Substitutions in a minibinder against a bacterial SnoaL-like domain-containing protein

Target sequence: MRFACPISAGRFLESYGAPGLDSPRKNVVRRYIDGFNRLDEAQVKSCLSESMRWTLFGHFQITGKSKQHKQINGLPDCEGPPRITIRHLVEEGETIMAELFCELDRKDGSVMRLAMAEVYIFEDDLIAERRAFATPLVENAFR

Starting binder: GEDPDDVAEELAKSILKKHLDEFKKKSGSSDLYDYMEEIVSAPDVKDEFKKKTGLDADDEDDEDDLDDEITDMIVSILLSLFVLSMLASEEKR

Folding the sequences together gives this model.
């Protein structure tokens, strides 16, 4: 729409001033991460293209939406969902970079803590590639 | 029968213990997932799952779909266990 349209203030404000005014792609990343925190496989998969490629550098790469995230209903050595915090999201074109922190409660009572960085490459409003880096922490915010 | 999630986890843990060195050699390559899938797809793995859970299918097409679902479930657990094991190893450094 190139010219101002006579839209009711409430409807127009929902487009401009409502929660979710962030870019659509940042909101897709938030929905994706929330899906893991809720163990909601359908929500996680709703964010992905059919050919989505997931790389965890140093470990694996898998391609295909259907091959991913069946574990979302609970990891065998963990109690409950992960607790993933989004610290920052930075967008450049089709790319979202995320600074993340994750805690995983293990069944033995210990907690695995991960500093993570993930790069999401979008096709339209779906994640087509996830490039993940994960570093476990043992003492504090850097080690 | 036993709970399917528990049986899948048990099988994944057994496979991880038996093949850990091979998985480590393939870690960081695109071949890891396909290799895990090849191992999990073996008839003896699916037969043990069906025996313990009591799950079965009425005809050949439903049997193939069940076999694929069993494979996908176990591979997903196996991959997650492997990655958690490797990250836990990094914690100790």
């Amino acid at each position: 729409m190139r010219f101002a349209c006579p839209i009711s203030a409430g409807r127009f404000l929902e487009s401009y001033g409502a929660p979710g005014l962030d870019s659509p792609r940042k909101n897709v990343v938030r929905r994706y991460i929330d899906g893991f925190n809720r163990l909601d496989e359908a929500q996680v998969k709703s964010c992905l293209s059919e050919s989505m490629r997931w790389t965890l550098f140093g470990h694996f790469q898998i391609t295909g939406k259907s091959k991913q995230h069946k574990q979302i209903n609970g990891l065998p050595d963990c109690e409950g969902p992960p607790r993933i915090t989004i610290r920052h999201l930075v967008e450049e074109g089709e790319t979202i970079m995320a600074e993340l922190f994750c805690e995983l409660d293990r069944k033995d009572g210990s907690v695995m803590r991960l500093a993570m960085a993930e790069v999401y490459i979008f096709e339209d409003d779906l994640i087509a590639e996830r490039r993940a880096f994960a570093t476990p922490l043992v003492e504090n915010a850097f080690r | 029968g036993e709970d399917p999630d528990d049986v899948a986890e048990e099988l994944a843990k057994s496979i991880l213990k038996k093949h850990l060195d091979e998985f480590k050699k393939k870690s960081g390559s695109s071949d890891l997932y396909d290799y895990m899938e090849e191992i999990v797809s073996a008839p003896d793995v699916k037969d043990e799952f069906k025996k313990k859970t009591g799950l079965d299918a009425d005809d050949e097409d439903d049997e193939d779909d069940l076999d694929d679902e069993i494979t996908d479930m176990i591979v997903s657990i196996l991959l997650s266990l492997f990655v958690l094991s490797m990250l836990a190893s990094e914690e100790k450094r």

Nothing here was measured at the bench: every structure and outcome came from computational prediction.

Round 1. The short version for binder leucine 81 to lysine: likely much worse binding. Leu81, in the binder's fourth helix, had rested against Pro76 in a target loop, and with lysine there the model could not place the binder reliably. A charged side chain was probably a poor partner for that nonpolar ring. The starting design remained the baseline.

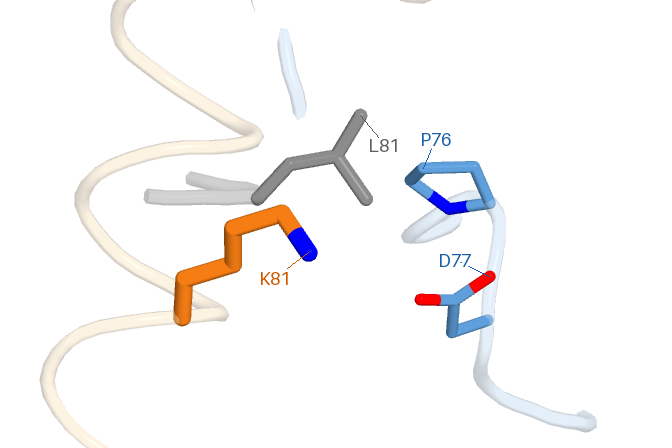
Leucine 81 to lysine, overlaid on the earlier pose near target Pro76 and Asp77, with the old side chain gray, the new one orange and target residues blue. Here and below, any dashes link polar atoms that lie close in one sampled model; a bond that most other predictions lack is treated as absent in the text.

Round 2. Methionine 73 to lysine with leucine 79 to glutamate made the binder less sticky in the prediction and left its position uncertain. Met73 had no consistent target contact, while Leu79 had lain against target Phe60. A carboxylate beside that aromatic ring was a plausible cause, though losing the methionine could have disturbed the binder's own fold. Both were dropped.

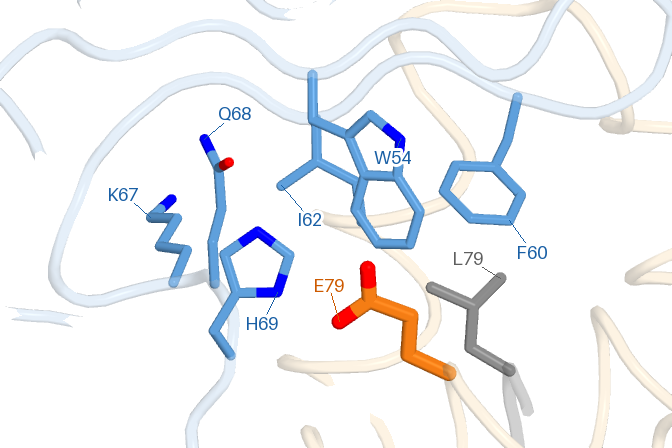
Leucine 79 to glutamate, with target residues including Phe60, Ile62 and Lys67.

Round 3. With serine 30 to threonine, alanine 88 to glycine and glutamate 91 to arginine, predicted affinity fell. Thr30 made fuller contact with target Gln61, but Gly88 lost alanine's light touch on target Arg106 and Met112. Arg91 lay against target Pro136 and Val138 and gave up glutamate's salt bridge to Arg106. That loss, or a helix loosened by glycine, may have outweighed the gains. The baseline stood.

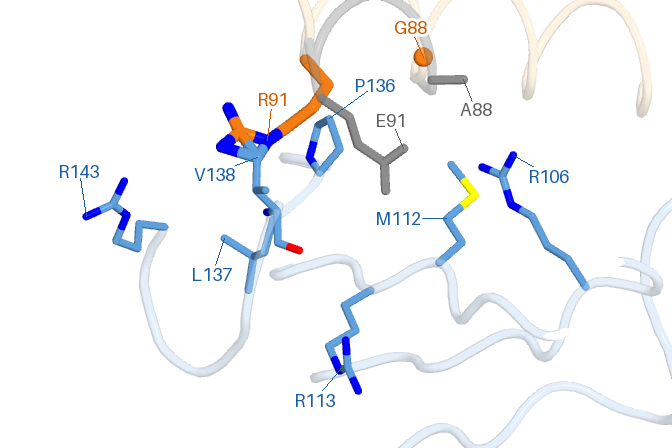
Glutamate 91 to arginine and alanine 88 to glycine, with target Arg106, Met112, Pro136 and Val138.

Round 4. For alanine 88 to aspartate alone, the verdict was likely better binding. Where alanine had only grazed the target, aspartate formed a salt bridge with target Arg106, and binder Glu91 lost its own. Since one bridge replaced another, position 88 seemed the better place from which to pair with that arginine. This became the baseline.

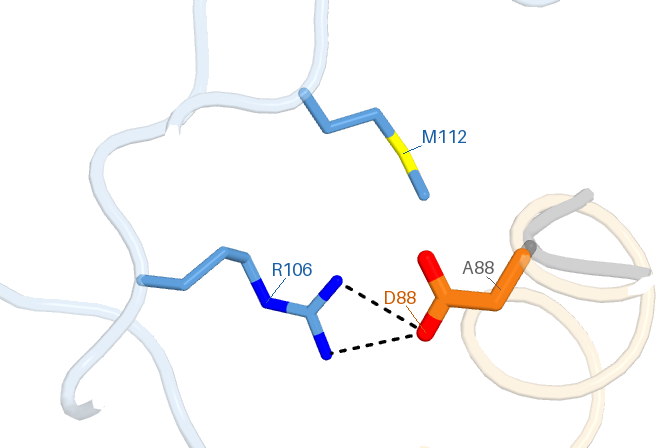
Alanine 88 to aspartate, with target Arg106 and Met112.

Round 5. Serine 27 to leucine with leucine 84 to phenylalanine weakened the modelled grip. In a binder loop, Leu27 traded serine's hydrogen bond to the backbone of target Gly58 for contact with target His59. Phe84 reached beyond target Met112 to Leu75, Cys78 and Leu104, but binder Ser80, Met86 and Leu87 each lost a contact. The larger ring may have nudged the helix out of place. The pair was discarded.

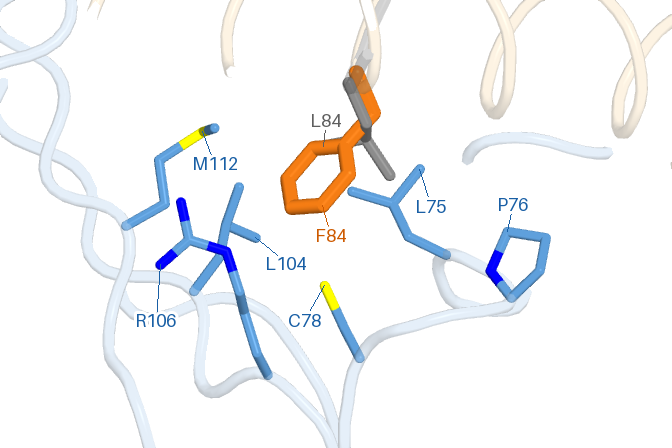
Leucine 84 to phenylalanine, with target Leu75, Cys78, Leu104 and Met112.

Round 6. Given glutamate 9 to histidine, serine 27 to tyrosine and valine 83 to leucine, expected affinity dropped sharply, and no dependable pose emerged. Removing Glu9 should have eased repulsion from target Asp77. However, Ser27's hydrogen bond was sacrificed, and Val83, already touching target Phe60, grew larger. Crowding was possible, but the three effects could not be separated. None was kept.

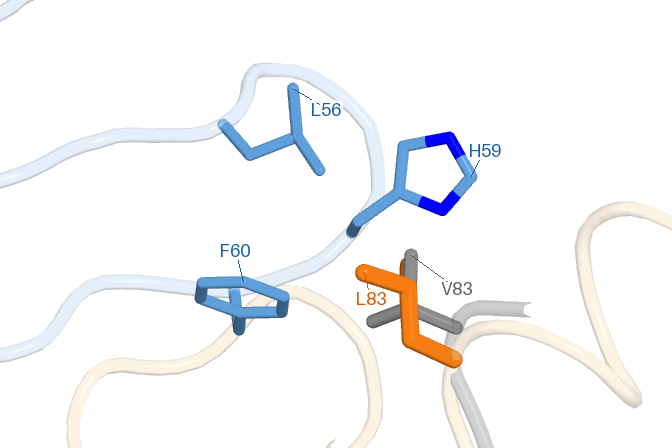
Valine 83 to leucine, with target Leu56, His59 and Phe60.

Round 7. The call on glutamate 37 to aspartate, serine 80 to lysine and aspartate 88 to histidine: likely far worse binding. The model found no convincing arrangement. The substitutions shortened the acid paired with target Lys67, put a long cation where a small serine had met target Pro76, and removed the acid facing target Arg106. Any of these could have hurt, and the baseline stayed.

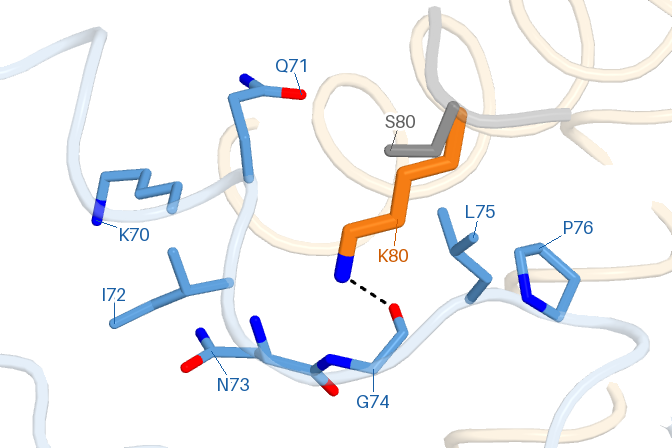
Serine 80 to lysine, with target residues including Gln71, Leu75 and Pro76.

Round 8. Leucine 32 to tyrosine with leucine 81 to lysine left the binder much less sticky by prediction, again without a trustworthy pose. Leu32, in the second helix, had only brushed target His59 and Phe60. Lys81 alone had already upset the modelled complex, so this said little about tyrosine beyond its offering no rescue. Neither was retained.

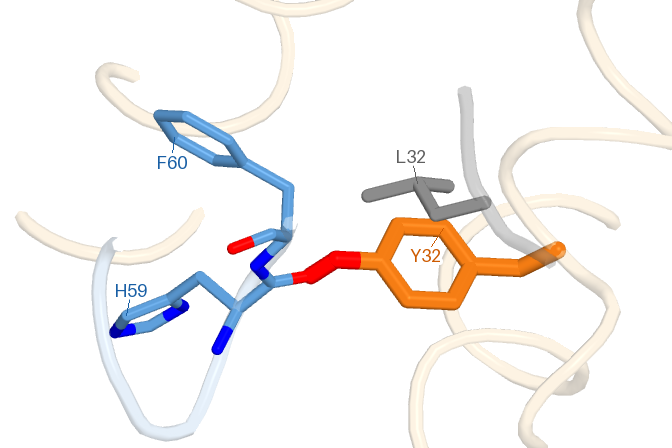
Leucine 32 to tyrosine, with target His59 and Phe60.

Round 9. With glycine 28 to phenylalanine, leucine 32 to glutamine and aspartate 88 to glutamine, computed affinity fell steeply. Phe28 leaned on target Phe57 and Gly58, but glycine's backbone hydrogen bonds to Gly58 and His59 vanished, as did the bond from binder Ser27. Gln32 remained marginal, and neutral Gln88 could not form a salt bridge with target Arg106. New contacts elsewhere apparently did not compensate, so the baseline held.

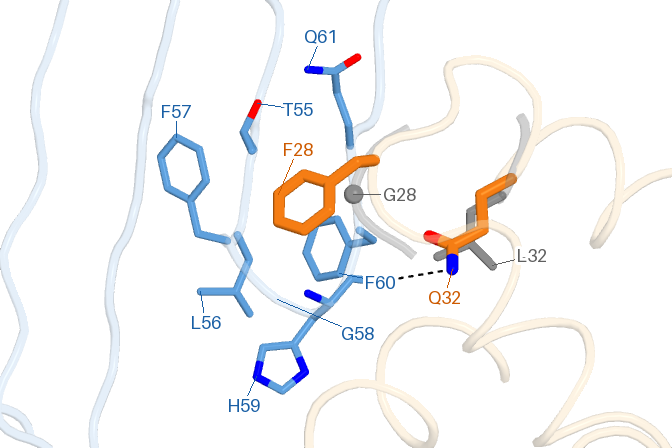
Glycine 28 to phenylalanine and leucine 32 to glutamine, with the old binder overlaid on the new pose near target Phe57, Gly58, His59 and Phe60.

Round 10. In brief, leucine 84 to phenylalanine, methionine 86 to leucine and aspartate 88 to alanine likely meant much worse binding. Leu86 kept the contact with target His59, but Ala88 forfeited the bridge to target Arg106. Phe84 again reached target Leu75 and Leu104 while binder Ser80 lost touch with target Pro76. Round 4 implicated the missing aspartate, and the bulky ring may have added to the cost. All were dropped.

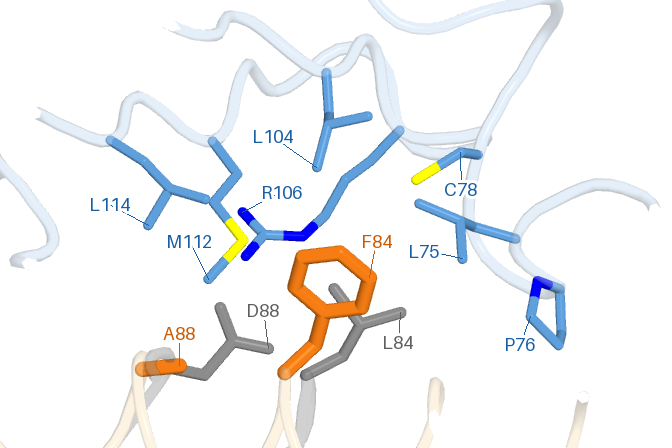
Leucine 84 to phenylalanine and aspartate 88 to alanine, with target Leu75, Leu104, Arg106 and Met112.

Round 11. Serine 76 to glycine, leucine 81 to asparagine and leucine 87 to phenylalanine greatly reduced predicted stickiness and left the pose unresolved. Binder Ser76 had hydrogen-bonded to the backbone of target Lys70 and Gln71, and Leu87 had nestled against target Met112, Leu114 and Pro136. Polar Asn81 echoed the trouble with lysine beside target Pro76, though Phe87 might also have been too big. The baseline was unchanged.

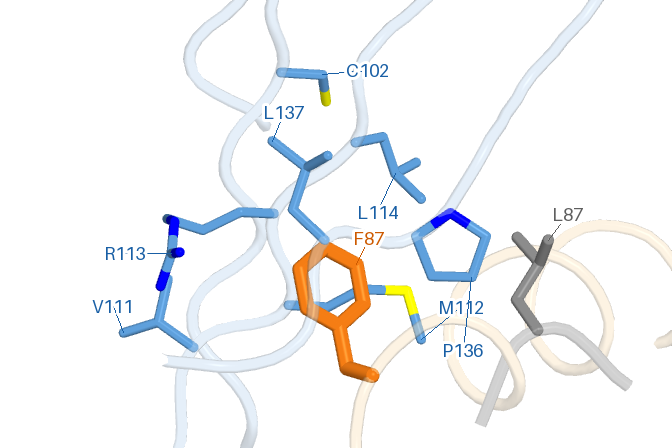
Leucine 87 to phenylalanine, overlaid on the earlier pose near target Met112, Leu114 and Pro136.

Round 12. When the binder carried tyrosine 33 to valine, its expected affinity declined. Tyrosine had stretched from the second helix to both Ile62 and Lys67 of the target, whereas valine reached only Ile62. The long aromatic side chain presumably mattered for covering the lysine's hydrocarbon stem. Tyr33 stayed.

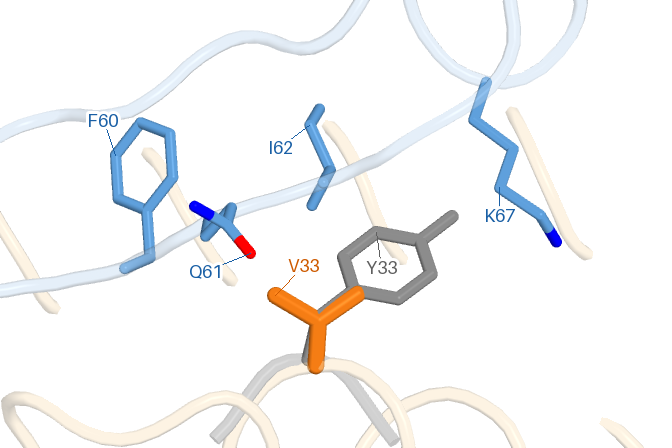
Tyrosine 33 to valine, with target Ile62 and Lys67.

Round 13. The short version for serine 76 to glycine, isoleucine 77 to threonine and glutamate 91 to leucine: likely better binding. Gly76 held a backbone hydrogen bond to target Gln71, and Thr77 touched target Lys70 as well as Pro76. Glu91 had lacked a steady partner since round 4, but Leu91 settled against target Pro136 and Leu137, a sensible nonpolar match. Binder Asp5 also gained a salt bridge to Lys70. No single substitution could claim the credit, and all three entered the baseline.

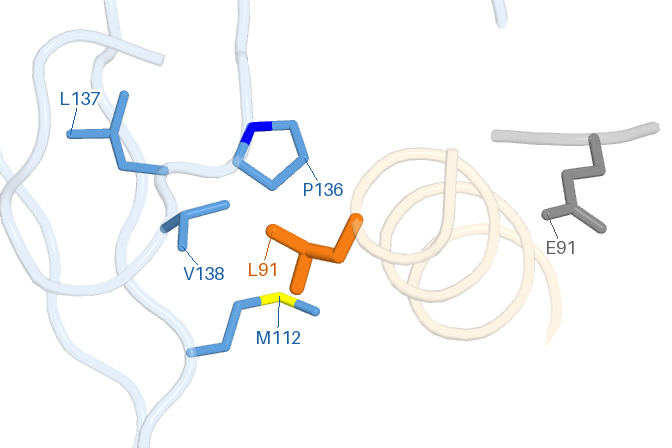
Glutamate 91 to leucine, with the old binder overlaid on the new pose near target Pro136, Leu137 and Val138.

Round 14. Glutamate 90 to glutamine left the binder about as sticky as before in the model. Both side chains lay against target Pro136, suggesting that this contact depended more on their shared shape than on charge. The baseline kept Glu90.

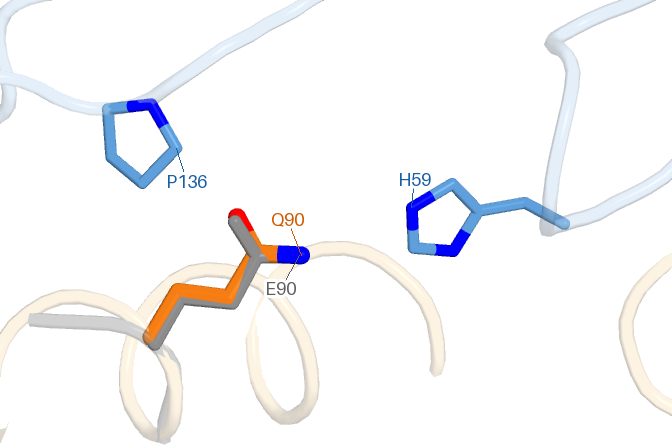
Glutamate 90 to glutamine, with target His59 and Pro136.

Round 15. With serine 27 to leucine and aspartate 72 to leucine, predicted affinity rose. Leu27 again exchanged a hydrogen bond to target Gly58 for contact with His59. Leu72 met target Lys67, probably along its nonpolar stem, where aspartate had made no lasting contact. Binder Glu90 gained a hydrogen bond to His59, while Met86 lost contact with it. This cast more suspicion on Phe84 in round 5, without proving Leu27 helpful by itself. Both joined the baseline.

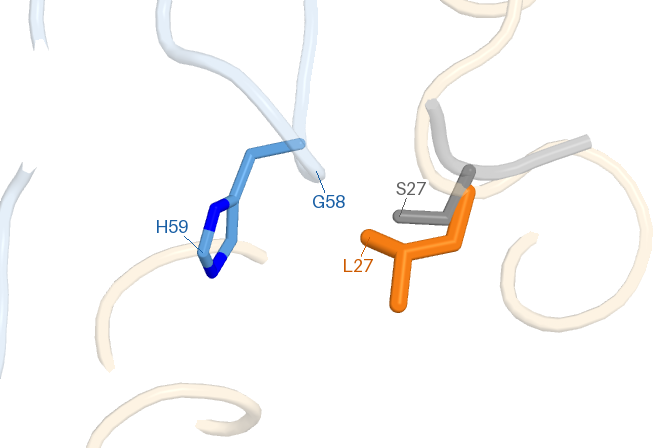
Serine 27 to leucine, with target Gly58 and His59.

Round 16. The upshot of glycine 28 to alanine with leucine 91 to phenylalanine: likely worse binding. Ala28 preserved the backbone hydrogen bond to target His59 and added contact with Gly58. Phe91 touched the same target residues as leucine: Pro136, Leu137 and Val138. The contacts did not explain the decline, and neither substitution was kept.

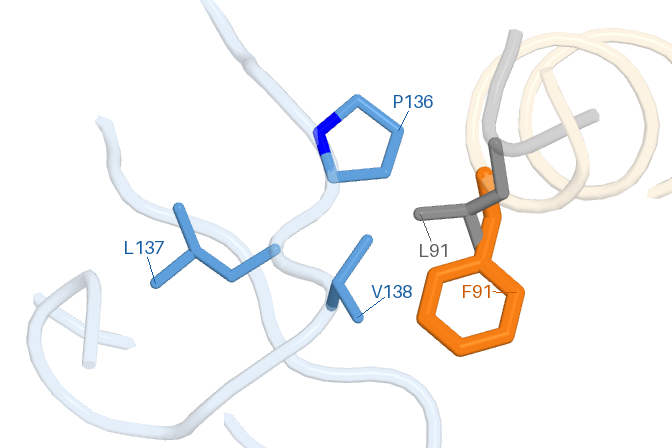
Leucine 91 to phenylalanine, with target Pro136, Leu137 and Val138.

The best design was the baseline from round 15, carrying Leu27, Leu72, Gly76, Thr77, Asp88 and Leu91. It had a confidently modelled interface and was predicted to bind far better than the starting design.

Final binder: GEDPDDVAEELAKSILKKHLDEFKKKLGSSDLYDYMEEIVSAPDVKDEFKKKTGLDADDEDDEDDLDDEITLMIVGTLLSLFVLSMLDSELKR

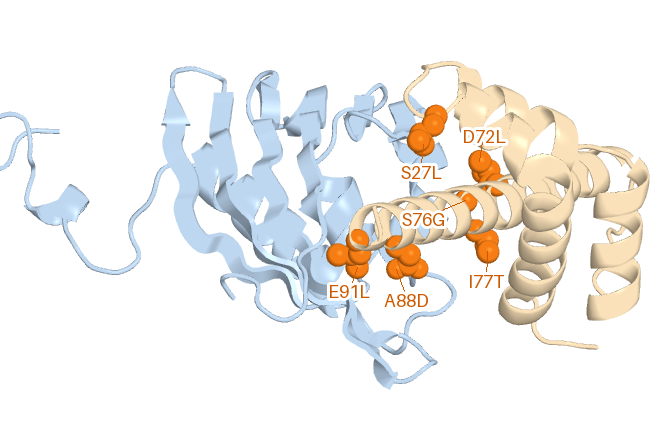
The final complex, with the target pale blue, the binder pale orange and side chains that differ from the start as orange spheres.

The predictions favored a largely nonpolar fourth helix on the binder: Leu79 and Val83 against target Phe60, Leu81 against target Pro76, and Leu87 and Leu91 along the target patch formed by Met112, Leu114 and Pro136 to Val138. The clearest single-substitution evidence supported leucine at binder position 81, aspartate at 88 facing target Arg106, and tyrosine at 33 spanning target Ile62 and Lys67. Binder Leu27, Leu72, Gly76, Thr77 and Leu91 were favored only in combination, while position 90 accepted either glutamate or glutamine.

The predictions argued against charged or polar residues at binder position 81, removing the acid at 88 and shrinking 33 to valine. More tentatively, since these came with other substitutions, they disfavored charge at 79 or 80, anything larger than glycine at 28, and extra bulk at 83, 84, 87 or 91.